A surface that mixes aromatic, aliphatic and charged side chains poses a chemical problem: a binder must cover greasy groups without stranding charges away from water. Here that surface belongs to a thioredoxin-like protein from the Chryseobacterium group, and the binder is a nanobody.

Target: MKTKITTSILLLFFTFSFSQQKYDDWEIAKKESQISNKKILIILTGSEWCKPCVKMEKNVIENTEFISYANLNLIILEINLKRHMDYDTKLVKDYVYFRDKYQANSLPSLILVNSEGKEISKISTGLNSLEKIMKELIKYK

Starting nanobody: QVQLVETGGGLVQPGGSLRLSCTASGFTFSDYDMTWYRQAPGKQRELVAVINYGDGSSNYTDSVRGRFTISRDNTKNMVYLQMNSLKPEDTAVYYCNVLVNFSWGQGTQVTVSS

Folding the sequences together gives this model.
Amino acid sequence: MKTKITTSILLLFFTFSFSQQKYDDWEIAKKESQISNKKILIILTGSEWCKPCVKMEKNVIENTEFISYANLNLIILEINLKRHMDYDTKLVKDYVYFRDKYQANSLPSLILVNSEGKEISKISTGLNSLEKIMKELIKYK
Amino acid sequence: QVQLVETGGGLVQPGGSLRLSCTASGFTFSDYDMTWYRQAPGKQRELVAVINYGDGSSNYTDSVRGRFTISRDNTKNMVYLQMNSLKPEDTAVYYCNVLVNFSWGQGTQVTVSS
Repeated sequence: MKTKITTSILLLFFTFSFSQQKYDDWEIAKKESQISNKKILIILTGSEWCKPCVKMEKNVIENTEFISYANLNLIILEINLKRHMDYDTKLVKDYVYFRDKYQANSLPSLILVNSEGKEISKISTGLNSLEKIMKELIKYK
Repeated sequence: QVQLVETGGGLVQPGGSLRLSCTASGFTFSDYDMTWYRQAPGKQRELVAVINYGDGSSNYTDSVRGRFTISRDNTKNMVYLQMNSLKPEDTAVYYCNVLVNFSWGQGTQVTVSS
């Protein structure tokens, strides 16, 4: 009686959840940038209350192409202003500091900087376009 | 350049009412939540009310909930604060703001005194 050896190929479908490391403290982001030799992308946003910020979150920040690129090449510093904030919080002070330093007077704003905080590039318009943002970021890889 | 001009403050007795107005310019008003803050003498500025850009939903600090109503008119670029059942502890300078700009205007004084 011939024993049939049936090789069952178990196809394991692994769903990988892409996650993005985000920092909210400049000194931590700077340290990580220096250790990894990655540029810092500063994101000034208000994802709960700012309509163009909501659009950028959906179309760009949550996009897997952006997440993959950022995880490999960038340190993300996100200053995300909350809907219900006190005036004298660290978050508001950090926002005002980066707004004034980089003249980023609209939300949202993206500012690409080196580990010392020197501006490399700034994107303040068209921030709902993944193509526009990725084209600019890749230029400075 | 963002400009926010507050009006409608004044002197009122306890239990009275006032309606504050804020005229906004220099940004796309309908894209952002709008807020009212207040600052009493010797105190930090505090959030009073917020109104959503989209569905017009609102939220309030606990001390004013049920007494104050924030509203907006996107066709006129205006935000309002209806203040009812005023108490002496509501005495403050009131400011409107959009969180993209923390350059405060002159505000409008509300004084609740017998």

All structures and effects on binding come from computational prediction, not measurement. Numbering runs sequentially along each chain, following no antibody scheme. Each mutant is compared with the parent sequence, the best design so far.

Only mutants predicted to improve binding are worth keeping. Does V100F qualify?

Prediction: It qualifies; modelled binding rises sharply. The starting nanobody has no reliable placement on the target, whereas the mutant settles with F100, in CDR3, against target W49 and L107. The larger ring probably provides a hydrophobic anchor. V100F is kept.

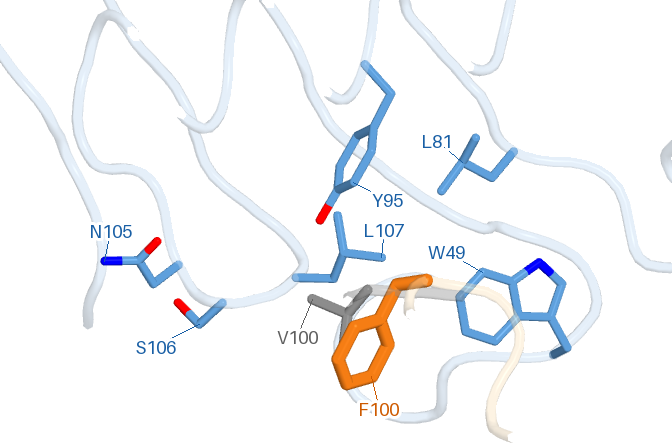
V100F near target W49, Y95 and L107, with the old side chain gray, the new one orange and target residues blue. These views use one predicted model apiece and draw its polar contacts as dashes; the text follows the consensus of the predictions, so the two can differ.

Would D33S be expected to make a better or a worse binder?

Prediction: A far worse binder. In CDR1, D33 rests against target W49, shares a backbone hydrogen bond with it and forms a salt bridge with target R83. With serine the placement becomes uncertain, perhaps because this parent sequence depends on that charge pair.

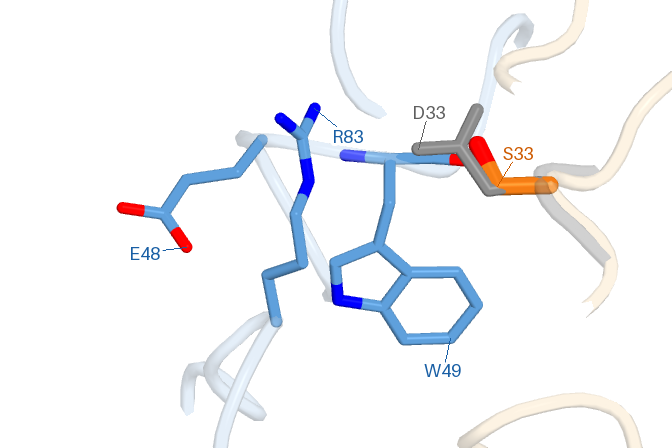
D33S laid onto the earlier pose, beside target E48, W49 and R83.

Pick the word for predicted binding with D33S and L99P together: stronger or weaker?

Prediction: Stronger. S33 gives up the salt bridge but retains both interactions with target W49. In CDR3, P99 touches target W49 and R83, as leucine does. Since D33S alone fares badly, proline makes the difference alongside serine. The contacts do not explain why, though proline may stiffen the loop. Both replacements are kept.

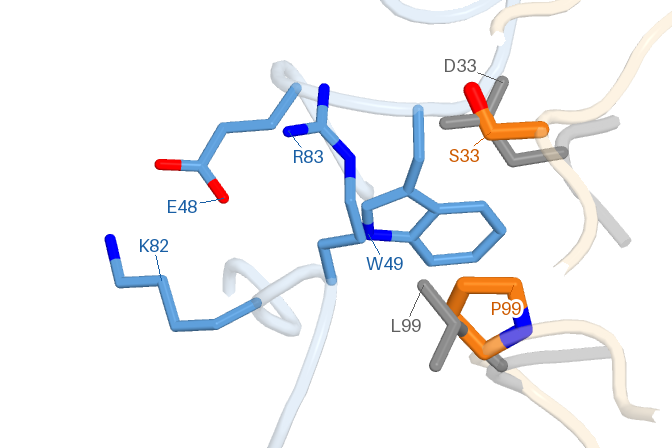
L99P and D33S with target E48, W49, K82 and R83.

What is the computed verdict on Y32E with F102E: a help, a hindrance or neither?

Prediction: A major hindrance. In the parent sequence, Y32 of CDR1 lies against target W49 and C50, while F102 of CDR3 covers target L81, Y87, V92, Y95 and V96. The mutant finds no convincing fit. Putting two charges against largely nonpolar surfaces is probably costly, but neither can be blamed separately.

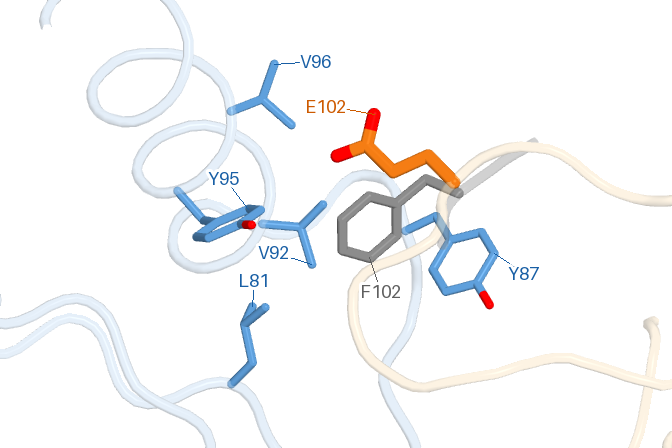
F102E laid onto the earlier pose, among target L81, Y87, V92, Y95 and V96.

Claim: the S33F mutant and the parent sequence are predicted to bind about equally. True or false?

Prediction: False; the mutant is expected to bind far worse. F33 preserves serine's interactions with target W49 and reaches target R83, but binder V50 loses R83 and binder F102 loses target V96. The bulky ring may push the surrounding interface out of register.

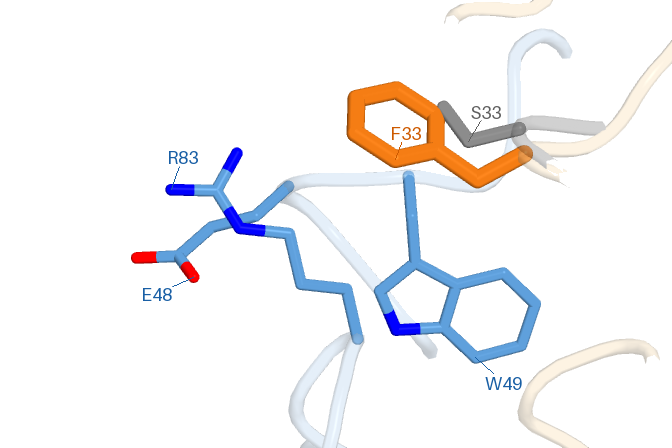
S33F beside target E48, W49 and R83.

True or false: Y53I with F100D loosens modelled binding.

Prediction: True, and greatly. Y53, in CDR2, lies against target W49 and K51, and binder F100 against target W49 and L107. Without these rings, no dependable arrangement emerges. Aspartate seems ill suited to a hydrophobic patch, although either replacement could be responsible.

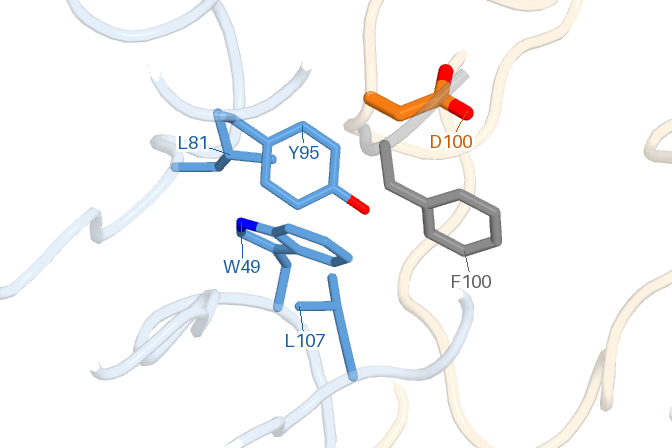
F100D laid onto the earlier pose, near target W49, L81, Y95 and L107.

Does N101I with F102G qualify as a predicted improvement?

Prediction: It doesn't; computed binding falls steeply. In CDR3, N101 has no consistent target partner, while F102 covers the patch around target Y87 and Y95. The mutant cannot be placed reliably. Glycine removes that cover and may loosen the loop, but its effect is not separated from isoleucine's.

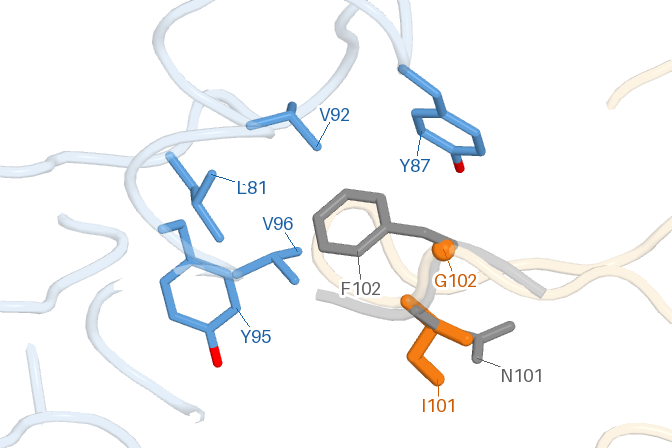
F102G and N101I laid onto the earlier pose, near target Y87, V92 and Y95.

Do V50D and F102D make a better or a worse binder in the model?

Prediction: A better binder. In CDR2, V50 merely touches target R83; D50 adds a salt bridge to it and a hydrogen bond to target H84. D102 gives up most of phenylalanine's contacts, retaining target V96 and pairing with target R99. Elsewhere, binder D31 meets target K51, and binder N52 and S57 engage R83. Complementary charges plausibly explain the gain, though neither replacement is tested alone. Both are kept.

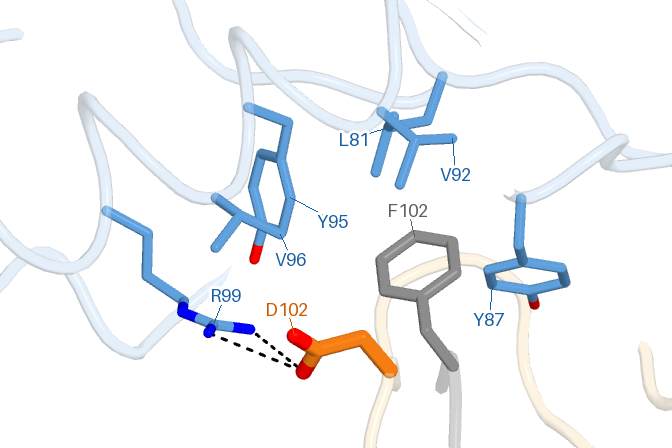
F102D with target Y87, Y95, V96 and R99.

Stronger or weaker: which describes predicted binding with Y32T and N101T?

Prediction: Much weaker. Binder Y32 contacts target W49 and C50, whereas N101 only grazes target Y87. The mutant has no settled position. Losing tyrosine's broad ring is the likelier cause, consistent with the Y32E mutant, but both cases include a second replacement.

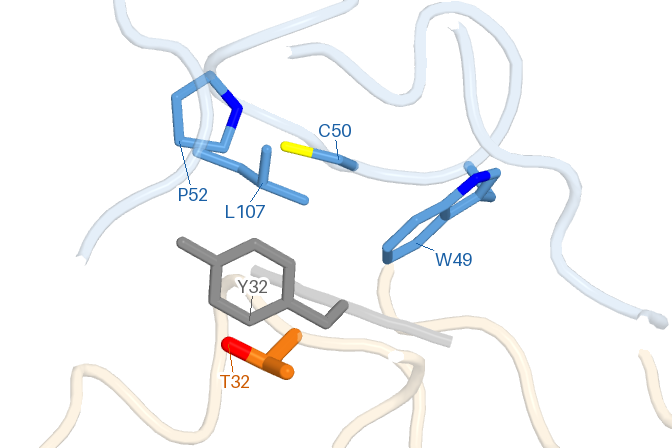
Y32T beside target W49, C50, P52 and L107.

Is N52L with P99F expected to be a help, a hindrance or neither?

Prediction: A large hindrance. In CDR2, L52 retains target R83 and adds W49. F99 keeps target W49 and M85 and adds L81, but lacks proline's backbone hydrogen bond to target Y87. Binder Y32 also leaves W49, and binder Y37 and V98 lose hydrogen bonds to M85 and Y87, respectively. The extra greasy contact apparently cannot repay these losses.

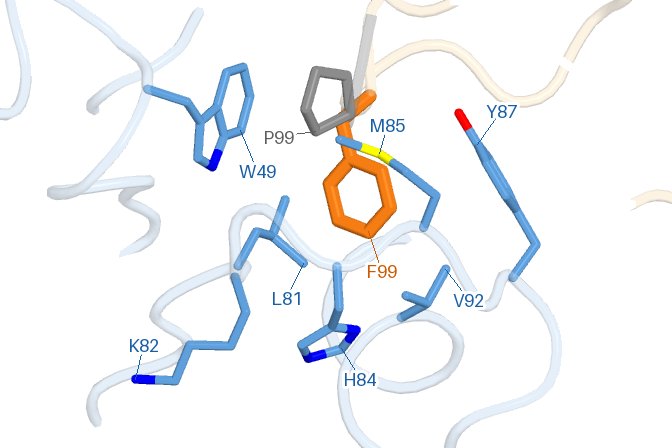
P99F among target W49, L81, M85 and Y87.

Claim: Y53G leaves computed binding about the same. True or false?

Prediction: False; it is far worse. Glycine scarcely reaches target W49 and K51, which tyrosine leans against. Binder S33 loses its backbone bond to W49, F100 its contact with W49, and N97 its hydrogen bond to target Y87. The ring seems to steady the wider interface.

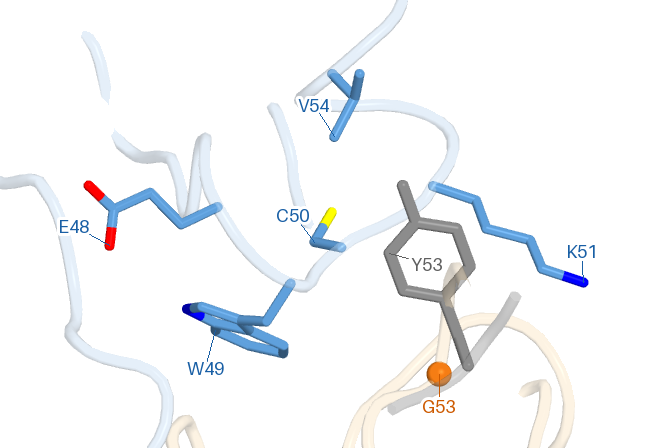
Y53G near target W49, C50 and K51.

True or false: the Y53L mutant is predicted to bind less tightly than the parent sequence.

Prediction: True, much less tightly. With leucine replacing the ring against target W49 and K51, the nanobody has no trustworthy placement. Hydrophobicity alone appears insufficient, and a flat aromatic face may matter.

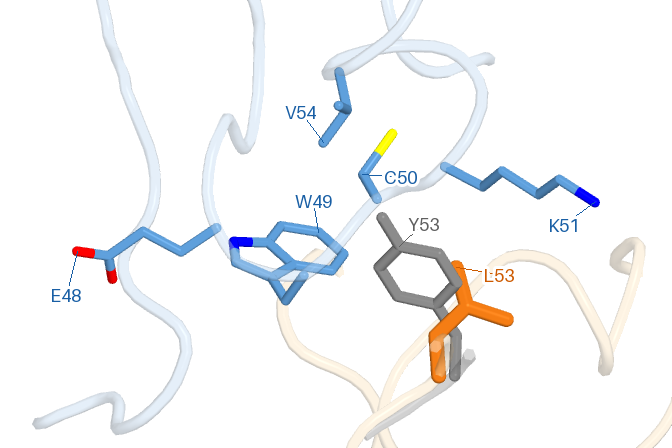
Y53L laid onto the earlier pose, near target W49, K51 and V54.

If only predicted gains count, does Y53E qualify?

Prediction: It doesn't; modelled binding drops sharply. Glutamate loses tyrosine's contact with target W49 and only brushes K51, while binder D31 no longer rests against that lysine. An opposite charge near K51 seems a poor substitute for the ring.

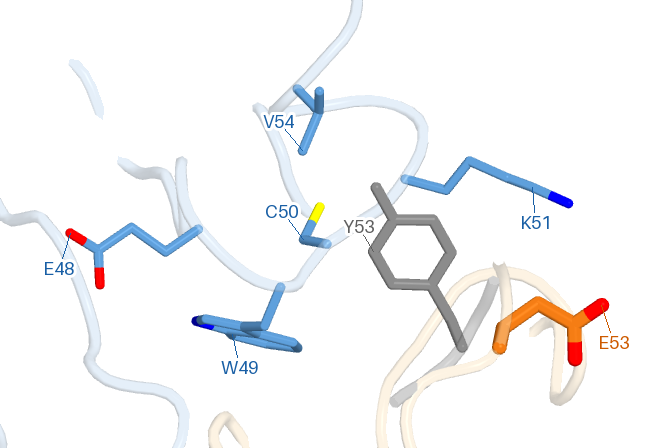
Y53E beside target E48, W49 and K51.

Should Y53R give a better or a worse binder in the model?

Prediction: A far worse binder. Tyrosine's contacts with target W49 and K51 give way to an uncertain placement. Arginine might repel K51, but neutral and acidic replacements also fare badly, so the missing ring is the simpler inference.

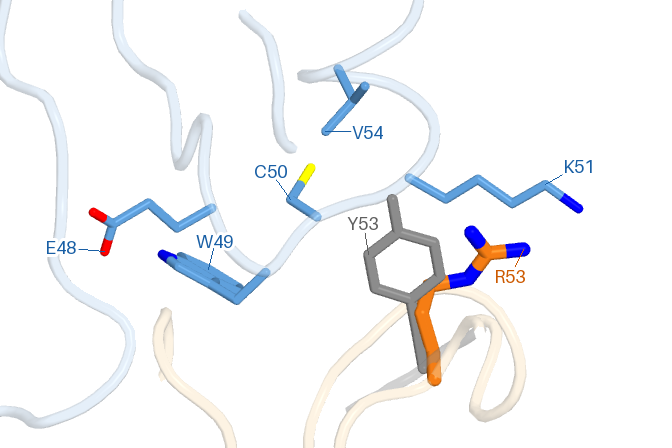
Y53R laid onto the earlier pose, near target E48, W49 and K51.

Pick the word for computed binding with P99F alone: stronger or weaker?

Prediction: Much weaker. F99 retains proline's interactions and also leans on target Y87, to which binder N101 gains a backbone hydrogen bond. However, binder Y37 and V98 again lose their hydrogen bonds, and binder D102 leaves target V96 and nears the like-charged target D100. Both P99F mutants suggest that proline preserves a favorable loop shape.

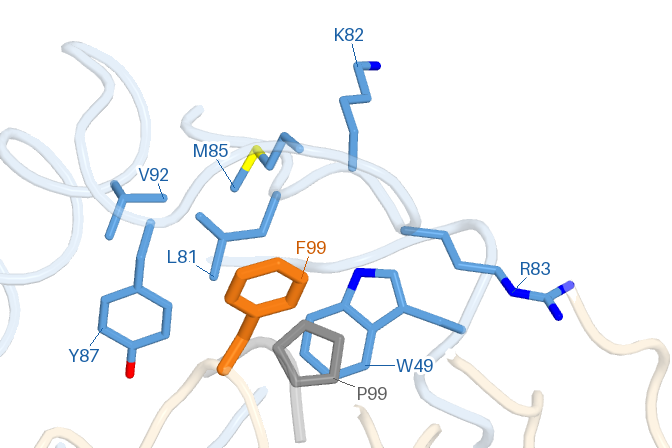
P99F with target W49, R83, M85 and Y87.

The best design overall carries D33S, V50D, L99P, V100F and F102D. It has a confidently modelled interface and is predicted to bind far better than the start.

Final nanobody: QVQLVETGGGLVQPGGSLRLSCTASGFTFSDYSMTWYRQAPGKQRELVADINYGDGSSNYTDSVRGRFTISRDNTKNMVYLQMNSLKPEDTAVYYCNVPFNDSWGQGTQVTVSS

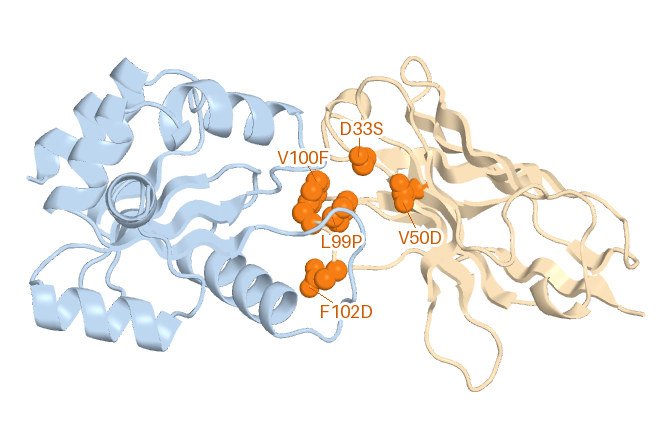
The final complex, with the target pale blue, the binder pale orange and side chains that differ from the start as orange spheres.

What does this target want from a binder?

The predictions favor aromatic rings around target W49, supplied by binder Y32, Y53 and F100, with F100 also reaching target Y95 and L107. Single replacements support the rings at 53 and 100; the evidence for 32 comes only from paired changes.

They also favor a small serine at 33, its backbone bonded to W49, when proline occupies 99. Nearby, binder N97, V98 and P99 hydrogen-bond to target Y87, and framework Y37 to the backbone of target M85. Aspartates at binder 50 and 102 are favored as a pair, matching target R83 and R99.

The predictions argue against removing the rings around W49, whether for small, aliphatic or charged residues, and against bulky phenylalanine at binder 33 or 99, where new contacts come at the expense of existing ones.